# Substitutions in a nanobody against TON_1344

The nanobody covered a highly charged surface of the UPF0200 protein TON_1344 from Thermococcus onnurineus. Its framework lay across a helix and the loop that follows it, while its third binding loop, CDR3, reached toward a second target loop rich in arginine and aspartate.

Target sequence: MIIIVTGMPGSGKSKIVKEFEKRGVPSVSMGDVVREETAKRGLELTKENVAKVSIRLRQELGQNAVAKLAVEKVRELLRKNKVVVIDGVRSLDEVGTFRSAFPGEEIIIVAVHTPPHMRFERLKARGRHDDPQSWEDFEERDWKELKFGIGNVIAMADYMIVNDCPKEEYERRVQELVEKILAEH

Starting nanobody: QLQLVESGGGLVQAGGSLRLSCTASGSEYYMGWFRQGPGKEREFVAYIFWKTGSKYYADSVKGRFTISRDNAKNTLYLQMNSLKSEDTAVYYCAAADPEEEFHEKVWGKGTRVTVSS

Predicted starting complex, target first:
Amino acid sequence: MIIIVTGMPGSGKSKIVKEFEKRGVPSVSMGDVVREETAKRGLELTKENVAKVSIRLRQELGQNAVAKLAVEKVRELLRKNKVVVIDGVRSLDEVGTFRSAFPGEEIIIVAVHTPPHMRFERLKARGRHDDPQSWEDFEERDWKELKFGIGNVIAMADYMIVNDCPKEEYERRVQELVEKILAEH
Amino acid sequence: QLQLVESGGGLVQAGGSLRLSCTASGSEYYMGWFRQGPGKEREFVAYIFWKTGSKYYADSVKGRFTISRDNAKNTLYLQMNSLKSEDTAVYYCAAADPEEEFHEKVWGKGTRVTVSS
């Protein structure tokens, strides 16, 4: 079984991935696939270099390059594990790549939704170098993610969790969701 | 918060060996070694990815340097063999938070390595 975890930036999807990992379910990050390829090419892991390598991979392997590379990591994990999580899927074309590569595997999409104003306040309060400081910067980032196709993946989710509550309540909702998914599949 | 503390730097003769250590206060990060020689820009030396154990090296150190980790102690190592005068630098441990989309690095203070002829 393959579990795809997706959500807009600042939604809290990492809590879901971590909860699966605590239960012994391994994960593949789509972002780590690009970072490892960047390092393999002898480049420093900067925002600029990772972006350049991402573009180069699409030129070399087509639009689904990152998903194609992730297939090999997922295949390796499925030899030893019944369940694997994929973190950071951004398009239905990428979902389609995994469906085509693993025709005998059940694929479950788990999405996180957090209202945009809450995501903005969480990212602004976090205050990391790349976090938005204005609503306009935040919306521009969201629009780039939506243009990539993340909204289509979210809309096709088999499971939806809403993160509109205090951290402790969200963590409880995550635990219940992960238990439900693993029990039903 | 992630904190990095390097140790093991010093003076060594050319052809000699040295092992650097970096203790991290967190887990589940990719980590690396960087160096800055006199009058030079900081350059990449090696990476290790904690989930997979995958290792990557700069061409200038391949076959001479080995990156490794001790998960129990949360400690990163750099074994430096066949040292050359051009390896003289301040060596930095660095880590990135895998939950950061843009991978801003956390840096250690650095440890000085001097290779004498």
């Amino acid at each position: 079984m393959i579990i795809i975890v997706t959500g807009m930036p600042g939604s809290g999807k990492s809590k879901i991935v971590k909860e699966f990992e605590k239960r012994g379910v391994p994960s593949v990050s789509m972002g780590d696939v690009v970072r490892e390829e960047t390092a393999k090419r002898g480049l420093e892991l900067t925002k600029e270099n990772v972006a350049k390598v991402s573009i180069r991979l699409r030129q070399e392997l087509g639009q689904n390059a990152v998903a194609k590379l992730a297939v090999e990591k997922v295949r390796e994990l499925l030899r030893k594990n019944k369940v694997v999580v994929i973190d950071g899927v951004r398009s239905l074309d990428e979902v389609g790549t995994f469906r085509s590569a693993f025709p005998g595997e059940e694929i479950i999409i788990v999405a996180v939704h957090t209202p945009p104003h809450m995501r903005f306040e969480r990212l602004k309060a976090r205050g990391r170098h790349d976090d938005p400081q204005s609503w306009e910067d935040f919306e521009e980032r969201d629009w780039k993610e939506l243009k990539f196709g993340i909204g289509n993946v979210i809309a096709m989710a088999d499971y939806m969790i809403v993160n509109d509550c205090p951290k402790e309540e969200y963590e409880r909702r995550v635990q219940e969701l992960v238990e439900k998914i693993l029990a039903e599949h | 918060q992630l904190q990095l503390v390097e140790s093991g730097g010093g003076l060594v003769q050319a052809g000699g060996s040295l092992r650097l250590s970096c203790t991290a206060s967190g887990s589940e990060y990719y980590m690396g070694w960087f160096r800055q020689g006199p009058g030079k820009e900081r350059e990449f030396v090696a990476y290790i990815f904690w989930k997979t154990g995958s290792k990557y090296y700069a061409d200038s150190v391949k076959g001479r340097f080995t990156i490794s980790r001790d998960n129990a102690k949360n400690t990163l190592y750099l074994q430096m063999n066949s040292l050359k005068s051009e390896d003289t630098a301040v060596y930095y441990c660095a880590a990135a938070d895998p939950e950061e989309e843009f991978h801003e690095k956390v840096w250690g203070k650095g440890t000085r390595v001097t290779v004498s002829s």

Numbering runs sequentially along each chain and follows no antibody scheme. All structures and binding outcomes here were computed, and none was measured.

## F102Y

With F102Y, predicted affinity stayed about where it was, and the starting sequence remained the working design. The CDR3 phenylalanine had rested against target K47, D130 and R141. Tyrosine kept R141 but exchanged the others for target P9 and a hydrogen bond to E145, apparently an even trade.

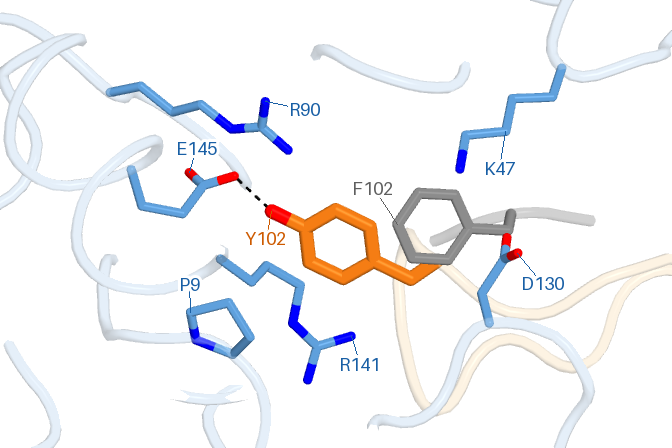
F102Y near target P9, K47, D130, R141 and E145, with the old side chain gray, the new one orange and target residues blue. The close-ups each come from a single predicted structure, whose polar contacts are dashed; only those that persist from model to model count as bonds in the text.

## H103N

H103N had no real effect on predicted binding and was not kept. Histidine had packed against and hydrogen-bonded to target R35. The smaller asparagine bonded instead to the backbone of target L45 and T46, which may have compensated.

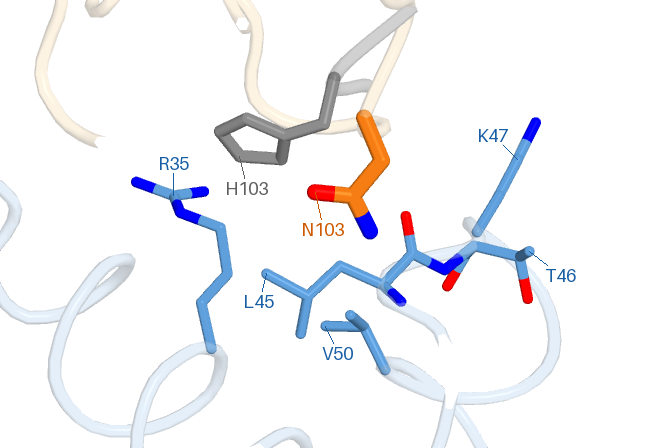
H103N beside target R35, L45 and T46.

## E104I

E104I was predicted to be highly detrimental and was discarded. The CDR3 glutamate had leaned on target H129, whereas the mutant could not be placed reliably. Isoleucine may suit this polar loop poorly, though one lost contact hardly explains so large a drop.

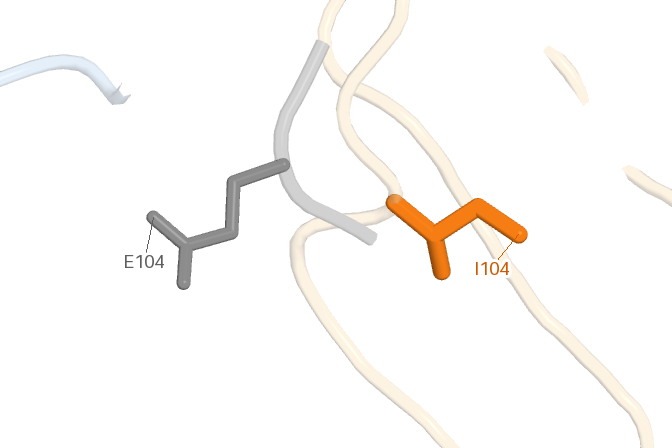
E104I, with the earlier binder superimposed on the new pose.

## F49E

The binding prediction for F49E was a large loss, so phenylalanine stayed. Its ring had covered R35, E36 and A39 on the target helix, and the mutant found no convincing pose. Glutamate probably gave up that packing while bringing a negative charge close to target E36.

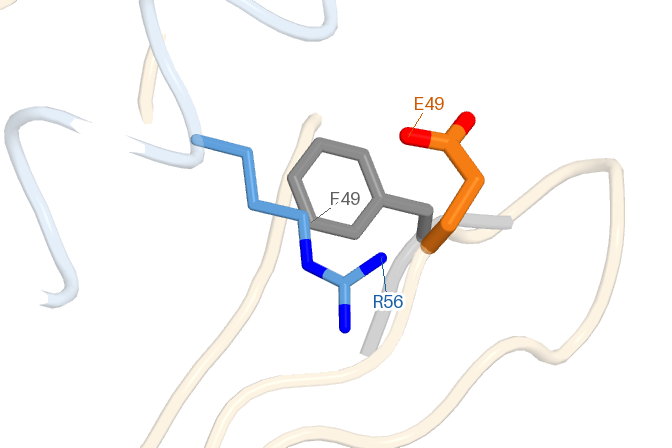
F49E and target R56, with the earlier binder superimposed on the new pose.

## Y47R, H103E and E104D

With Y47R, H103E and E104D together, predicted affinity fell sharply, and the set was dropped. Framework Y47 had packed against target A39 and L45 and bonded to the L45 backbone, while binder H103 and E104 had met target R35 and H129, respectively. Losing the tyrosine was a plausible cause, but the new pose was uncertain and no single substitution could be blamed.

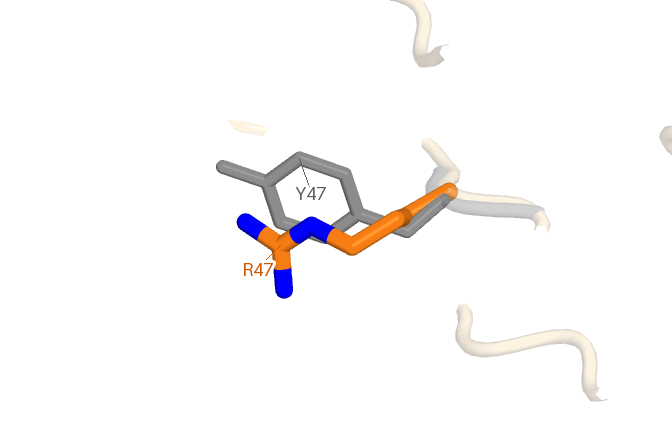
Y47R, with the earlier binder superimposed on the new pose.

## S54G

S54G improved predicted binding and entered the working design. This CDR2 serine had hydrogen-bonded to target E36, which glycine only grazed. However, binder T52 now packed against E36, and binder F44 and Y47 against target E44, although binder E100 lost its hold on target R128. Removing the side chain may have let the neighbouring surface settle more closely.

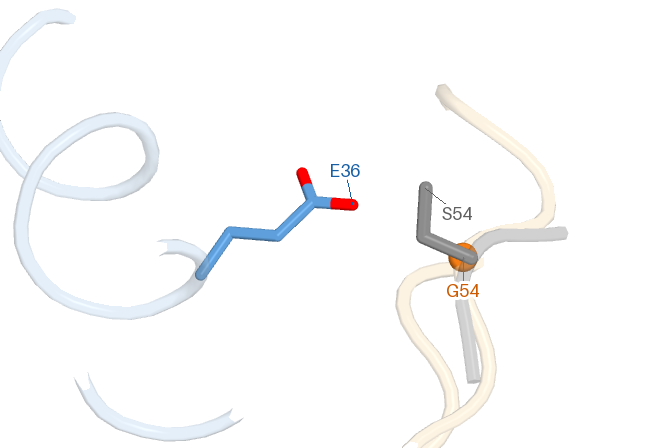
S54G beside target E36.

## P98F, F102G and E104D

P98F, F102G and E104D were together predicted to be neutral and were not adopted. Binder position 98 traded a backbone hydrogen bond to target R35 for packing on K18, and position 102 made only glancing contact before and after. Residue 104 shifted from target H129 to R128 and D130, where repulsion from D130 and D131 may have offset the new packing.

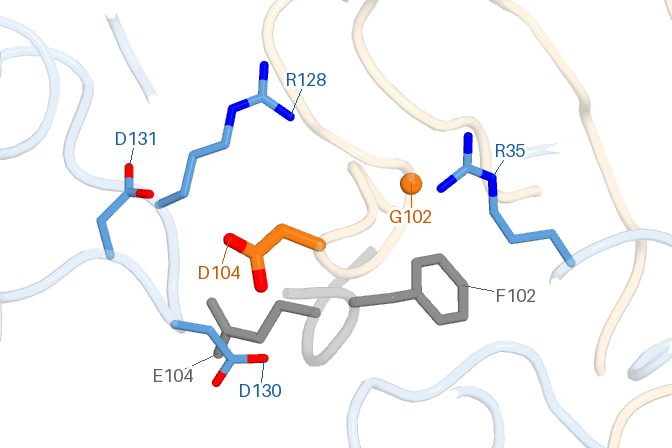
E104D and F102G near target R35, R128, D130 and D131, with the earlier binder superimposed on the new pose.

## T52Y

For T52Y, the computed result was a heavy loss, and threonine was retained. This small CDR2 residue had both packed against and hydrogen-bonded to target E36. Tyrosine was probably too long to do the same, though the mutant gave no trustworthy pose to confirm it.

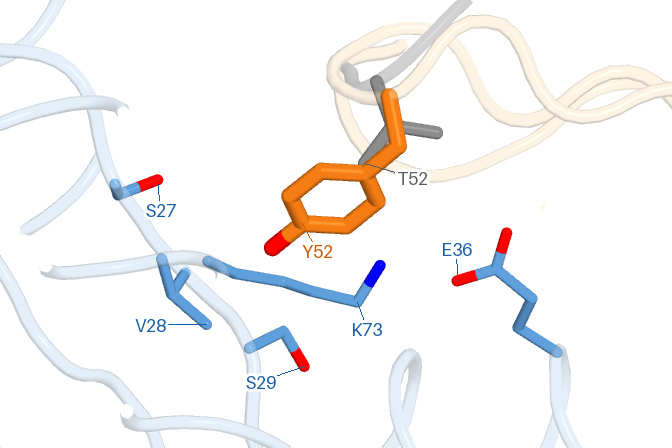
T52Y among target S27, S29, E36 and K73.

## Y29R

With Y29R, predicted affinity rose, and arginine joined G54 in the working design. The CDR1 tyrosine had made no consistent target contact. Arginine lay against target D32 and formed a salt bridge with it, apparently outweighing the nearby positive charge of target R35.

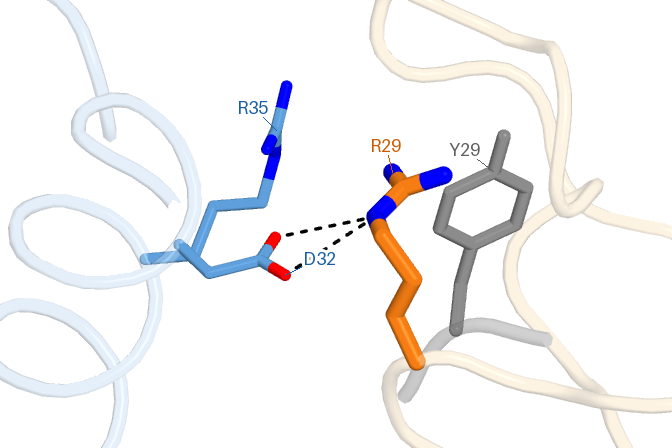
Y29R beside target D32 and R35.

## E104Y

E104Y left predicted binding essentially unchanged and was set aside. Glutamate had touched target H129, close to the like-charged D130. Tyrosine hydrogen-bonded to target R126, D130 and D131 and packed along that loop, but other contacts slipped, including the packing of binder R29 on target D32. A richer local network thus brought no overall gain.

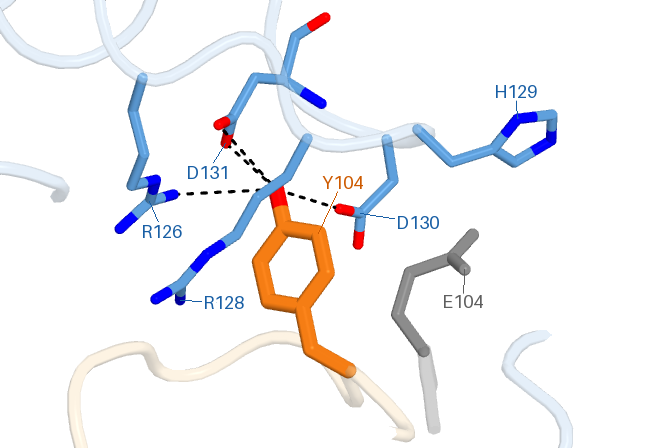
E104Y near target R126, R128, H129, D130 and D131.

## H103F

H103F was expected to be neutral relative to the working design, so histidine stayed. By now it lay against target T46, K47 and V50. Phenylalanine kept the latter two and replaced T46 with R35, suggesting that either ring could supply the packing.

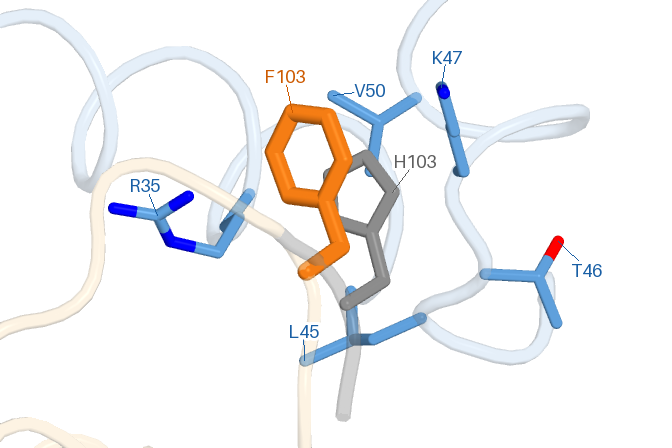
H103F among target R35, T46, K47 and V50.

## K51S, E99D and F102G

The prediction for K51S, E99D and F102G was no change, and the set was not kept. Binder position 51 lost its salt bridge to target E21 but still bonded to S27, now through that residue's backbone. Binder D99 kept the bridge to target K18 without the bonds to S14 and R126, and glycine gave up the ring's packing on target D130 and R141. New contacts elsewhere, such as binder T52 on target K73, may have compensated.

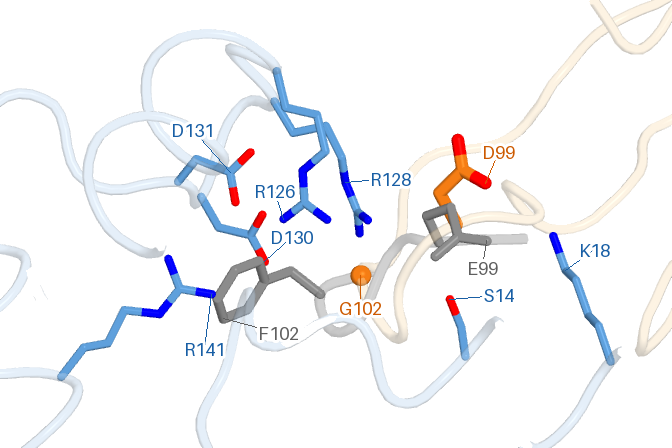
E99D and F102G near target S14, K18, R126, D130 and R141.

## E99D, F102G and E104D

With E99D, F102G and E104D, predicted affinity rose slightly, and all three were carried forward. Binder position 99 lost its bonds to target S14, K18 and R126, and position 102 exchanged packing on target D130 and R141 for a backbone hydrogen bond to R35. Binder D104, though still near the negative target D130, retained H129, bonded to its backbone and added R128. The backbone of binder H103 also bonded to target D130. CDR3 may have fitted a little better, but the credit belonged to the combination.

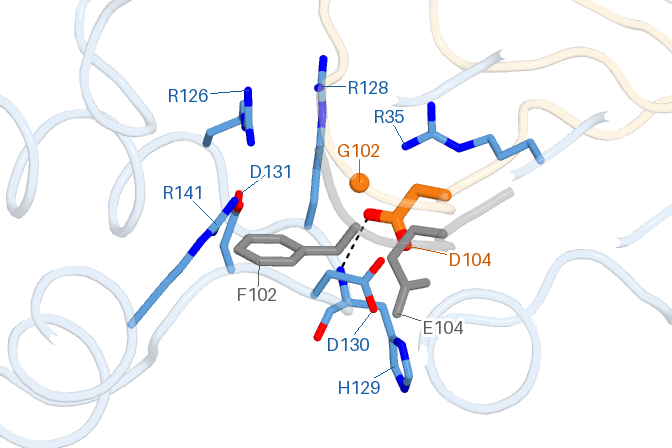
E104D and F102G near target R35, R128, H129 and D130.

## Y47W

Y47W weakened predicted binding and was rejected. Tryptophan still covered target A39 and L45, but lost tyrosine's contact with E44 and its hydrogen bond to the L45 backbone. Binder F44 also came away from target L43 and E44. The larger ring, lacking the hydroxyl, probably matched this loop less well.

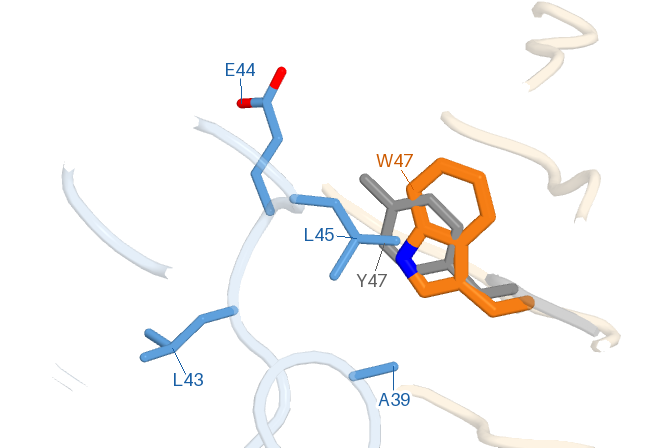
Y47W beside target A39, L43, E44 and L45.

## Y30E

Y30E was predicted to be detrimental, and tyrosine stayed. The CDR1 ring had rested on target R35 and L45. Glutamate kept L45 and formed a salt bridge to R35, but the bridges from binder D97 to target R128 and binder E101 to target K13 disappeared. The new charge pair apparently could not repay those losses and the missing ring.

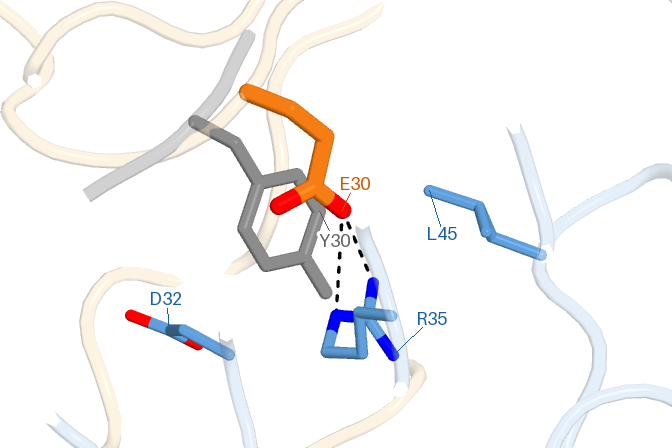
Y30E beside target D32, R35 and L45.

## The resulting design and the target's preferences

The best design carried Y29R, S54G, E99D, F102G and E104D. It was predicted to bind far better than the start, with moderate confidence in the modelled interface.

Final nanobody: QLQLVESGGGLVQAGGSLRLSCTASGSERYMGWFRQGPGKEREFVAYIFWKTGGKYYADSVKGRFTISRDNAKNTLYLQMNSLKSEDTAVYYCAAADPDEEGHDKVWGKGTRVTVSS

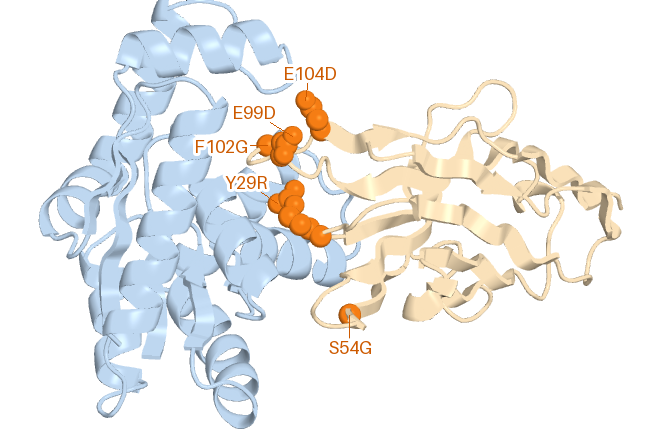
The final complex, with the target pale blue, the binder pale orange and side chains that differ from the start as orange spheres.

The predictions favored aromatic side chains at binder positions 30, 47 and 49, covering target R35, A39 and L45, with tyrosine preferred to tryptophan at 47. They also favored arginine at binder 29, opposite target D32, and small residues beside target E36: a hydrogen-bonding threonine at binder 52 and glycine at 54.

CDR3 was more permissive. Position 102 did not need a ring, 103 accepted histidine, asparagine or phenylalanine, and 104 accepted acids or tyrosine, all able to hydrogen-bond. The predictions argued against isoleucine at binder 104, a bulky ring at 52, and acids in place of the rings at 30 and 49, even with a target arginine close by.